The target was methylated-DNA--[protein]-cysteine S-methyltransferase from Corynebacterium, or possibly one domain of it: MDMFALRTLDTPFGPLTVVAGDAGVRRVLFRGALIDDRPGSGVAARHATQAVGEIGEYLAGERQVFEVSLDVPEPVTFTQRAQAALRGIPFGETVSYAELAELAGNARAFRAAGSACASNPLPVLVPCHRVLASGGGIGGFAGGLTFKRGLLELEGMRF

The starting design was a 65-residue minibinder: FEEFFEILKKIPDKDIVYEILKKAYEIVKKIVDNMDDPFGEIIAYMHNFLQVAEVEMEILEEERQ

The two are predicted to dock like this:
Amino acid sequence: MDMFALRTLDTPFGPLTVVAGDAGVRRVLFRGALIDDRPGSGVAARHATQAVGEIGEYLAGERQVFEVSLDVPEPVTFTQRAQAALRGIPFGETVSYAELAELAGNARAFRAAGSACASNPLPVLVPCHRVLASGGGIGGFAGGLTFKRGLLELEGMRF
Amino acid sequence: FEEFFEILKKIPDKDIVYEILKKAYEIVKKIVDNMDDPFGEIIAYMHNFLQVAEVEMEILEEERQ
């Protein structure tokens, strides 16, 4: 029995690979070229299948809130707190990196909030695309700016 | 990075693949740790590489069990 389930979803912006274990989805990967899908079994397979389905619904405009379980660490470090705070940003809304830093417990740590977004293991499901630079810049996104812009436009924002 | 992973798929010795991934991971991690701009496309792209490499190494470790 495989410890991991891997499922890949094709999107208009490129493939996404979901990695799940028994506790929930552990990673969403862009362009995982070495990684073959692993159907897995048991609870891990159900998490991966659910995640692919929910992401597909979201990209189709049919879902705004994800229900799939995520396997994330308890938020002890600033990075973990910032990544946990991302989960509270509603569909169709954005915050700045400075606002994210404040939500994570240190309003002055906006560069560290940027790093937390860049290292987010669960993009799309944990909405780091909803964080923008203050001055009008879109910021970065591990899937590329075409993907980030596409997600923001799907959520009703212009870029 | 996509080409890098595609080339690794052609190597049949999975212990060699693991060693290459580990060395590449260590190098990219050091680059990321020394970058000044956490908001840019390049650092985000490098973090994606690190995440893919971690998963690949985890899979290779599991297959050795």

The site ran from the target's strand residues R26, R27, L29 and F30 to a helical surface at F110–S119 and the G140–G144 loop. The binder covered it mainly with helix 3 and the preceding loop, while helix 1 lay near target R31 and L34. All structures and binding effects described here were computed, and none was measured experimentally.

## Mutant 1: I43Y

Binder I43, in helix 3, had no stable contact with the target. For target binding, I43Y was predicted to be beneficial, and it became the template. The tyrosine lay against target S115 and A118 and hydrogen-bonded to S115. Its longer, hydroxyl-tipped side chain probably bridged a gap that isoleucine could not.

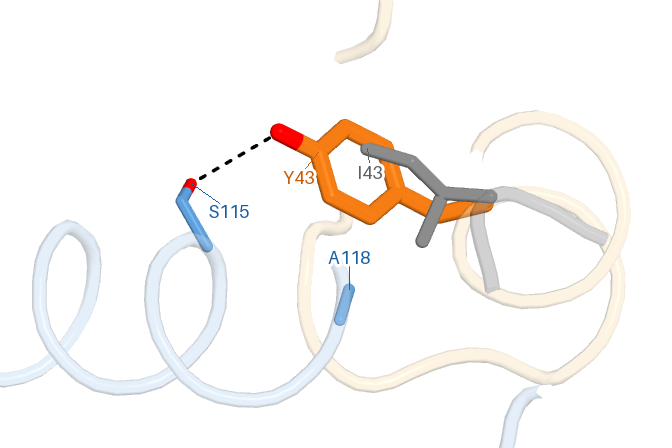
I43Y beside target S115 and A118, with the old side chain gray, the new one orange and target residues blue. In every panel, a dashed line is a polar contact in that particular model; some don't hold up in repeat predictions, and the text doesn't count them.

## Mutant 2: E6K/E56Q/I59V

Binder E6 grazed target A33, E56 contacted L34 and I35, and I59 rested against F4 and R38. The predicted consequence of E6K/E56Q/I59V was preserved binding, and the template was kept. K6 reached target L34, while Q56 retained only I35 and V59 only R38. These contacts may have been peripheral, or gains and losses may have cancelled.

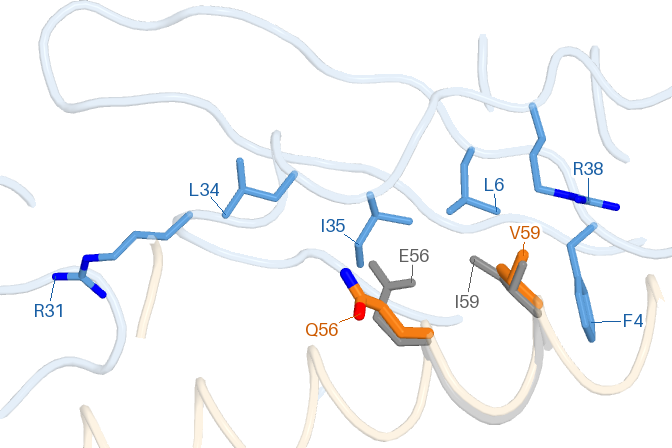
I59V and E56Q with target F4, L34, I35 and R38.

## Mutant 3: P38D/F39W/N48Y

In the binder's loop, P38 lay against target R111, G114 and S115, while F39 contacted Y97, F110, R111 and G114 and shared a backbone hydrogen bond with G140. Binder N48 bonded to the backbone of target F30. In simulations of the complex, P38D/F39W/N48Y bound far less favorably than the template. D38 lost contact, and W39 shifted toward target C117, A118 and F141, although Y48 kept the bond to F30. Displacement of the loop was a plausible cause, but no substitution was isolated.

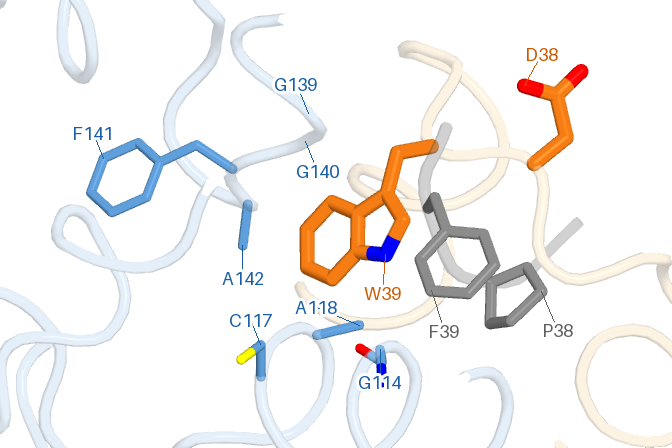
F39W and P38D with target G114, C117, A118 and F141.

## Mutant 4: P38R

Here binder P38, which covered target R111, G114 and S115, was replaced alone. The predicted affinity of P38R came out about even with that of the template, which was retained. The arginine touched target G114 and hydrogen-bonded to S115, perhaps compensating for the lost proline ring.

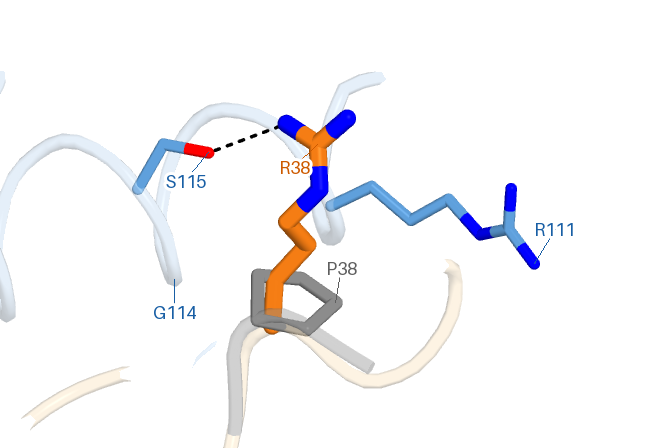
P38R with target R111, G114 and S115.

## Mutant 5: E41M/E58D/I59P

Binder E41 touched target L145, E58 formed salt bridges with R26 and R27, and I59 contacted F4 and R38. E41M/E58D/I59P was predicted to be highly detrimental to binding. M41 spread over target G140, F141, G144 and L145, but the shorter D58 lost the salt bridges, as did binder E63 with target R38. Proline, lacking an amide hydrogen, may also have distorted helix 3.

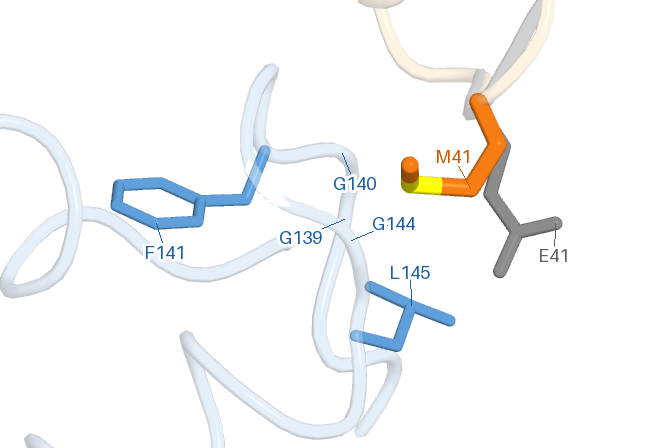
E41M with target G140, F141, G144 and L145.

## Mutant 6: E6S/F39K/A44I

Binder E6 lay at the edge of target A33, F39 sat among Y97, F110, R111 and G114, and A44 touched F141. The computed result of E6S/F39K/A44I was weakened binding. S6 made no lasting contact, K39 kept only target Y97, and binder N48 came away from target F30. I44 gained neighbors, including target A118 and A142, but these probably could not offset the missing aromatic ring.

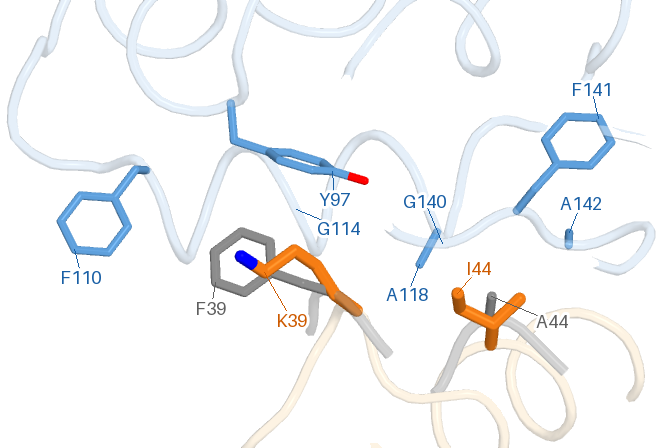
F39K and A44I with target Y97, F110, A118 and F141.

## Mutant 7: Q51N

Binder Q51 hydrogen-bonded to target R27 through its own backbone and also bonded to the backbone of S119. In the modelled complex, Q51N bound about as favorably as the template and was not carried forward. The shorter amide gave up target S119 but added a bond to R27 and touched L29, apparently a fair exchange.

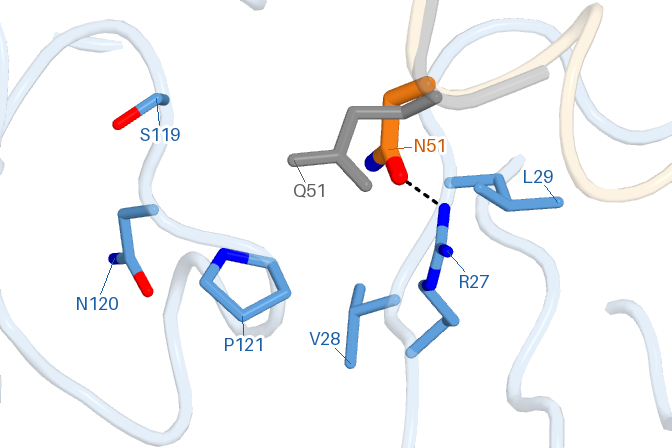
Q51N with target R27, L29 and S119.

## Mutant 8: E2D/K9R/E41Q

Binder E2 brushed target A33, K9 engaged A33, L34 and D36, and E41 touched L145. The predicted affinity of E2D/K9R/E41Q came out ahead, making it the new template. D2 formed a salt bridge with target R31. R9 kept the lysine's contacts, including the salt bridge to target D36, and added a hydrogen bond to the L34 backbone, while Q41 bonded to the F141 backbone. Guanidinium and amide groups are good donors for backbone carbonyls, which may explain the gain, although the individual contributions were not separated.

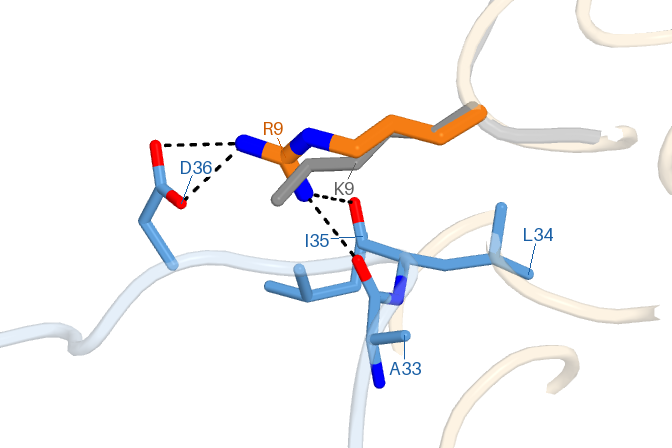
K9R with target A33, L34 and D36.

## Mutant 9: Y45A/E54K/V55Y

Binder Y45 touched target G144, E54 paired with R27, and V55 rested on R27 and L29. As far as binding went, Y45A/E54K/V55Y was computed to be strongly detrimental. A45 lost contact, and K54 put a positive charge where an acid had complemented target R27. Y55 reached target L6 and V19 as well, but its bulk may have shifted the helix and compounded the charge reversal.

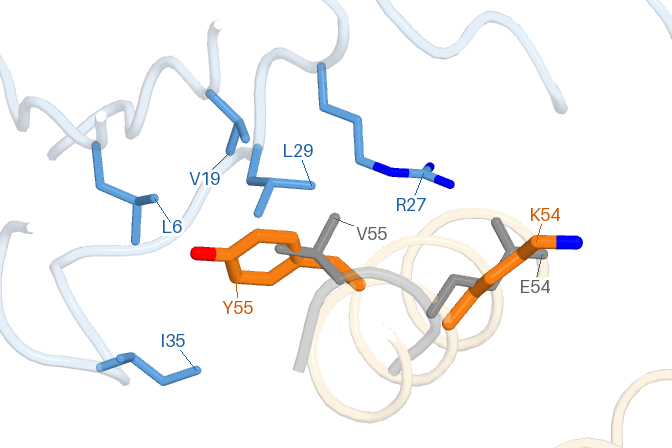
V55Y and E54K with target L6, V19, R27 and L29.

## Mutant 10: V52T

Binder V52 lay against target L29 and R31. V52T was predicted to preserve binding, leaving the template unchanged. Threonine, similar in shape but more polar, only skimmed target L29, suggesting that the valine's nonpolar contact contributed little.

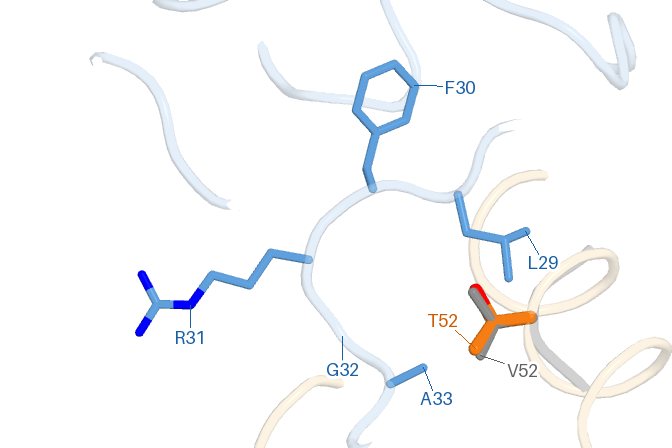
V52T with target L29 and R31.

## Mutant 11: Y45N

Binder Y45, adjacent to target G144, was changed alone. In simulations, Y45N bound about as well as the template and was not adopted. The asparagine made only marginal contact with target A142, so the ring at this position appeared dispensable.

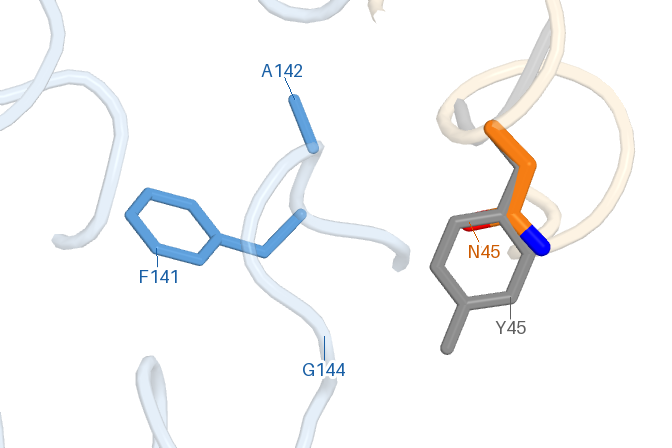
Y45N with target F141, A142 and G144.

## Mutant 12: F5V/F39W/V55T

Binder F5 touched target L34, F39 occupied its site by Y97 and F110, and V55 contacted R27 and L29. Set against the template, F5V/F39W/V55T came out behind in predicted affinity. V5 lost target L34, and binder R9 lost its bond to target A33. W39 kept most of the phenylalanine's neighbors, and T55 hydrogen-bonded to target R27. Poorer seating of helix 1 was therefore as plausible a cause as the larger ring.

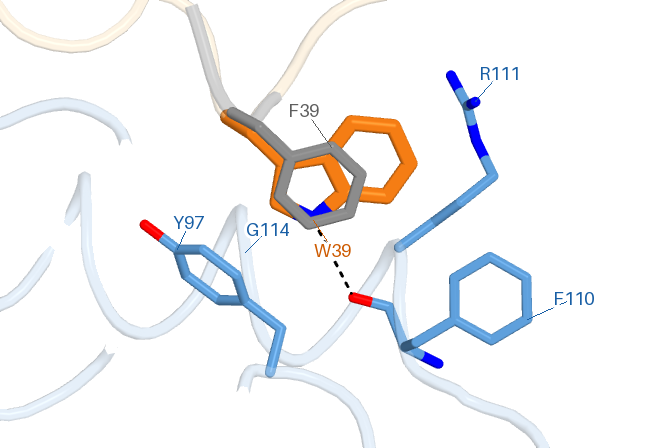
F39W with target Y97, F110, R111 and G114.

## Mutant 13: L8I/F39K/Y43M

Binder L8 touched target L34, F39 lay against Y97, F110, R111 and G114, and Y43 hydrogen-bonded to S115. L8I/F39K/Y43M was predicted to be detrimental to binding. I8 lost contact, K39 left the phenylalanine's site, and binder P38 slipped off target R111 and G114. M43 still touched target S115 and A118 but made no hydrogen bond. As with the earlier lysine at position 39, loss of aromatic packing probably contributed.

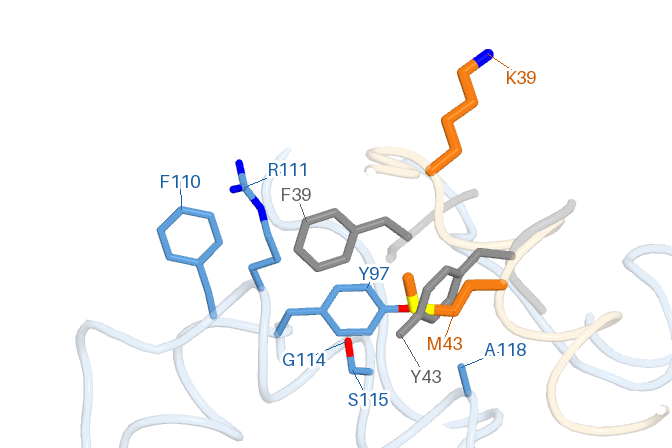
F39K and Y43M with target Y97, F110, S115 and A118.

## Mutant 14: G40M/I59V/E62R

Binder G40 grazed target G140, I59 now contacted L6 and I35, and E62 formed a salt bridge with R38. The predicted consequence of G40M/I59V/E62R was strengthened binding, and this mutant became the template. R62 formed a salt bridge and a hydrogen bond with target D2 and lay against F4, despite approaching the like-charged R26. V59 contacted target F4 and R38, while M40 had no persistent contact. Pairing with the target's acidic D2 was an attractive explanation, but E62R was never tested alone.

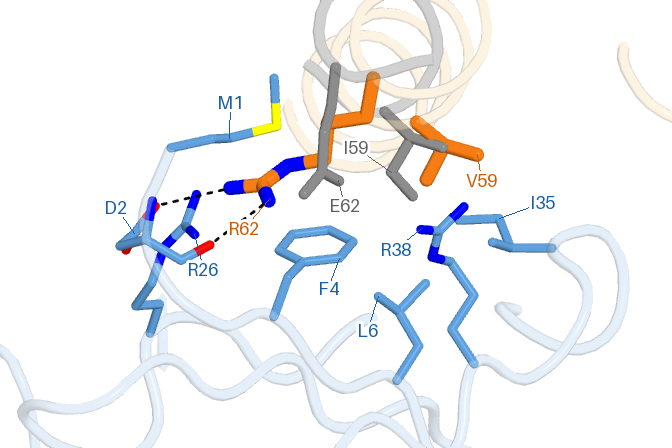
E62R and I59V with target D2, F4, R26 and R38.

## Mutant 15: P38A

Binder P38 still rested against target R111, G114 and S115. In simulations, P38A bound far less favorably than the template. No reliable binding arrangement emerged, so its contacts could not be assessed. Because arginine had been tolerated in an earlier template, proline's rigidity alone was an unlikely explanation. Alanine may have offered neither the ring's packing nor a compensating hydrogen bond.

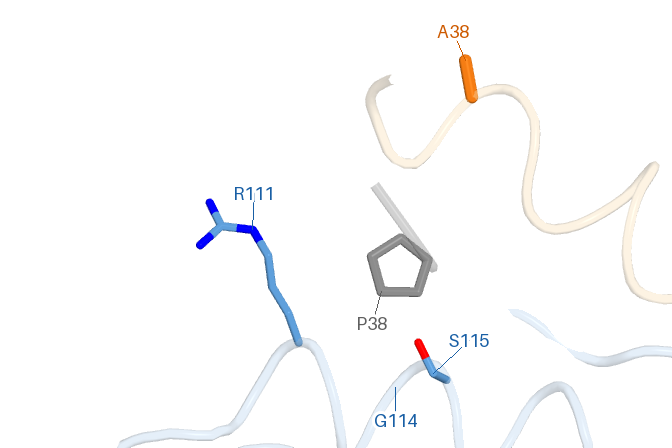
P38A laid onto the earlier design's pose, with target R111, G114 and S115.

## Mutant 16: D2T/Y45R/Q51A

Binder D2 touched target R31, Y45 touched G144, and Q51 hydrogen-bonded to the backbone of S119 and N120. The computed affinity of D2T/Y45R/Q51A fell far behind that of the template. T2 left target R31, R45 brought a like charge close to it, and A51 touched R27 but lost the hydrogen bonds. Since asparagine had been tolerated at both 45 and 51, the new repulsion and the missing amide were likely contributors.

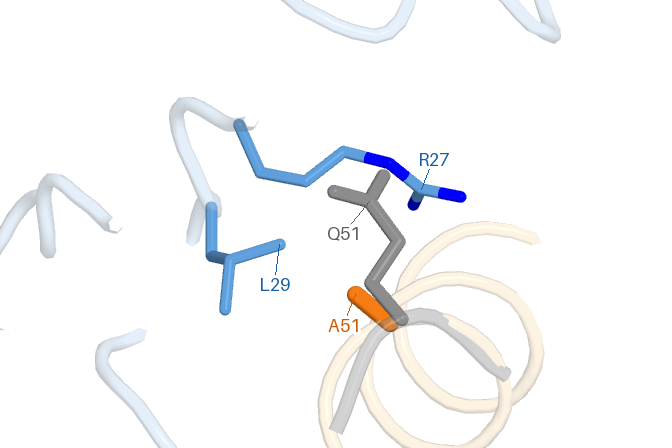
Q51A with target R27 and L29, the old binder laid onto the new pose.

## Mutant 17: F39L/A44I/E54I

Binder F39 contacted target Y97, F110, R111 and G114, A44 lay against F141 and A142, and E54 paired with R27. F39L/A44I/E54I was predicted to be severely detrimental to binding. The complex could not be modelled with confidence, leaving no contacts to explain the result. Removing an aromatic ring, enlarging a small interface residue and removing an acid could each have mattered.

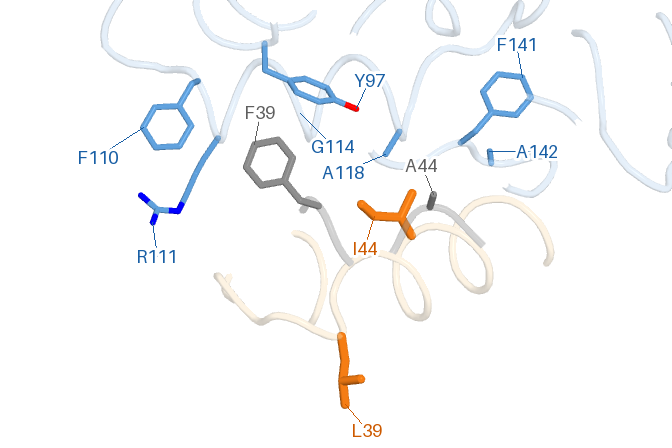
A44I and F39L laid onto the earlier design's pose, with target Y97, F110, F141 and A142.

## The final design

The best design was mutant 14, which combined I43Y, E2D/K9R/E41Q and G40M/I59V/E62R: FDEFFEILRKIPDKDIVYEILKKAYEIVKKIVDNMDDPFMQIYAYMHNFLQVAEVEMEVLERERQ

Its interface was modelled with confidence, and it was predicted to bind far better than the starting design.

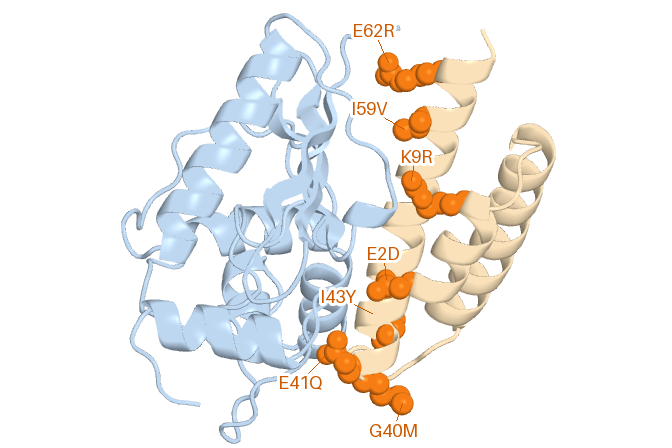
The final complex, with the target pale blue, the binder pale orange and side chains that differ from the start as orange spheres.

## What the target required

The predictions favored a binder loop seated on the target's F110–S115 surface, with proline or possibly arginine at 38 and phenylalanine at 39. Alanine at 38 was strongly disfavored. Every mutant that replaced F39 fared worse, although all carried other substitutions. Tyrosine at 43, reaching target S115 and A118, was the only gain traced to a single substitution.

Along helix 3, the favored designs kept alanine at 44 against target F141, amides at 41, 48 and 51 for hydrogen bonds to the target's backbone, and valine at 55 over L29. Their charges complemented the target: binder E54, E58 and E63 faced target R27, R26 and R38, while binder R9 and R62 faced target D36 and D2. Positions 45 and 52 accepted asparagine and threonine, respectively.

On the weaker evidence of combined substitutions, the predictions argued against positive charge near target R27 or R31, shortening E58, bulky residues at 44 or 55, and proline within helix 3.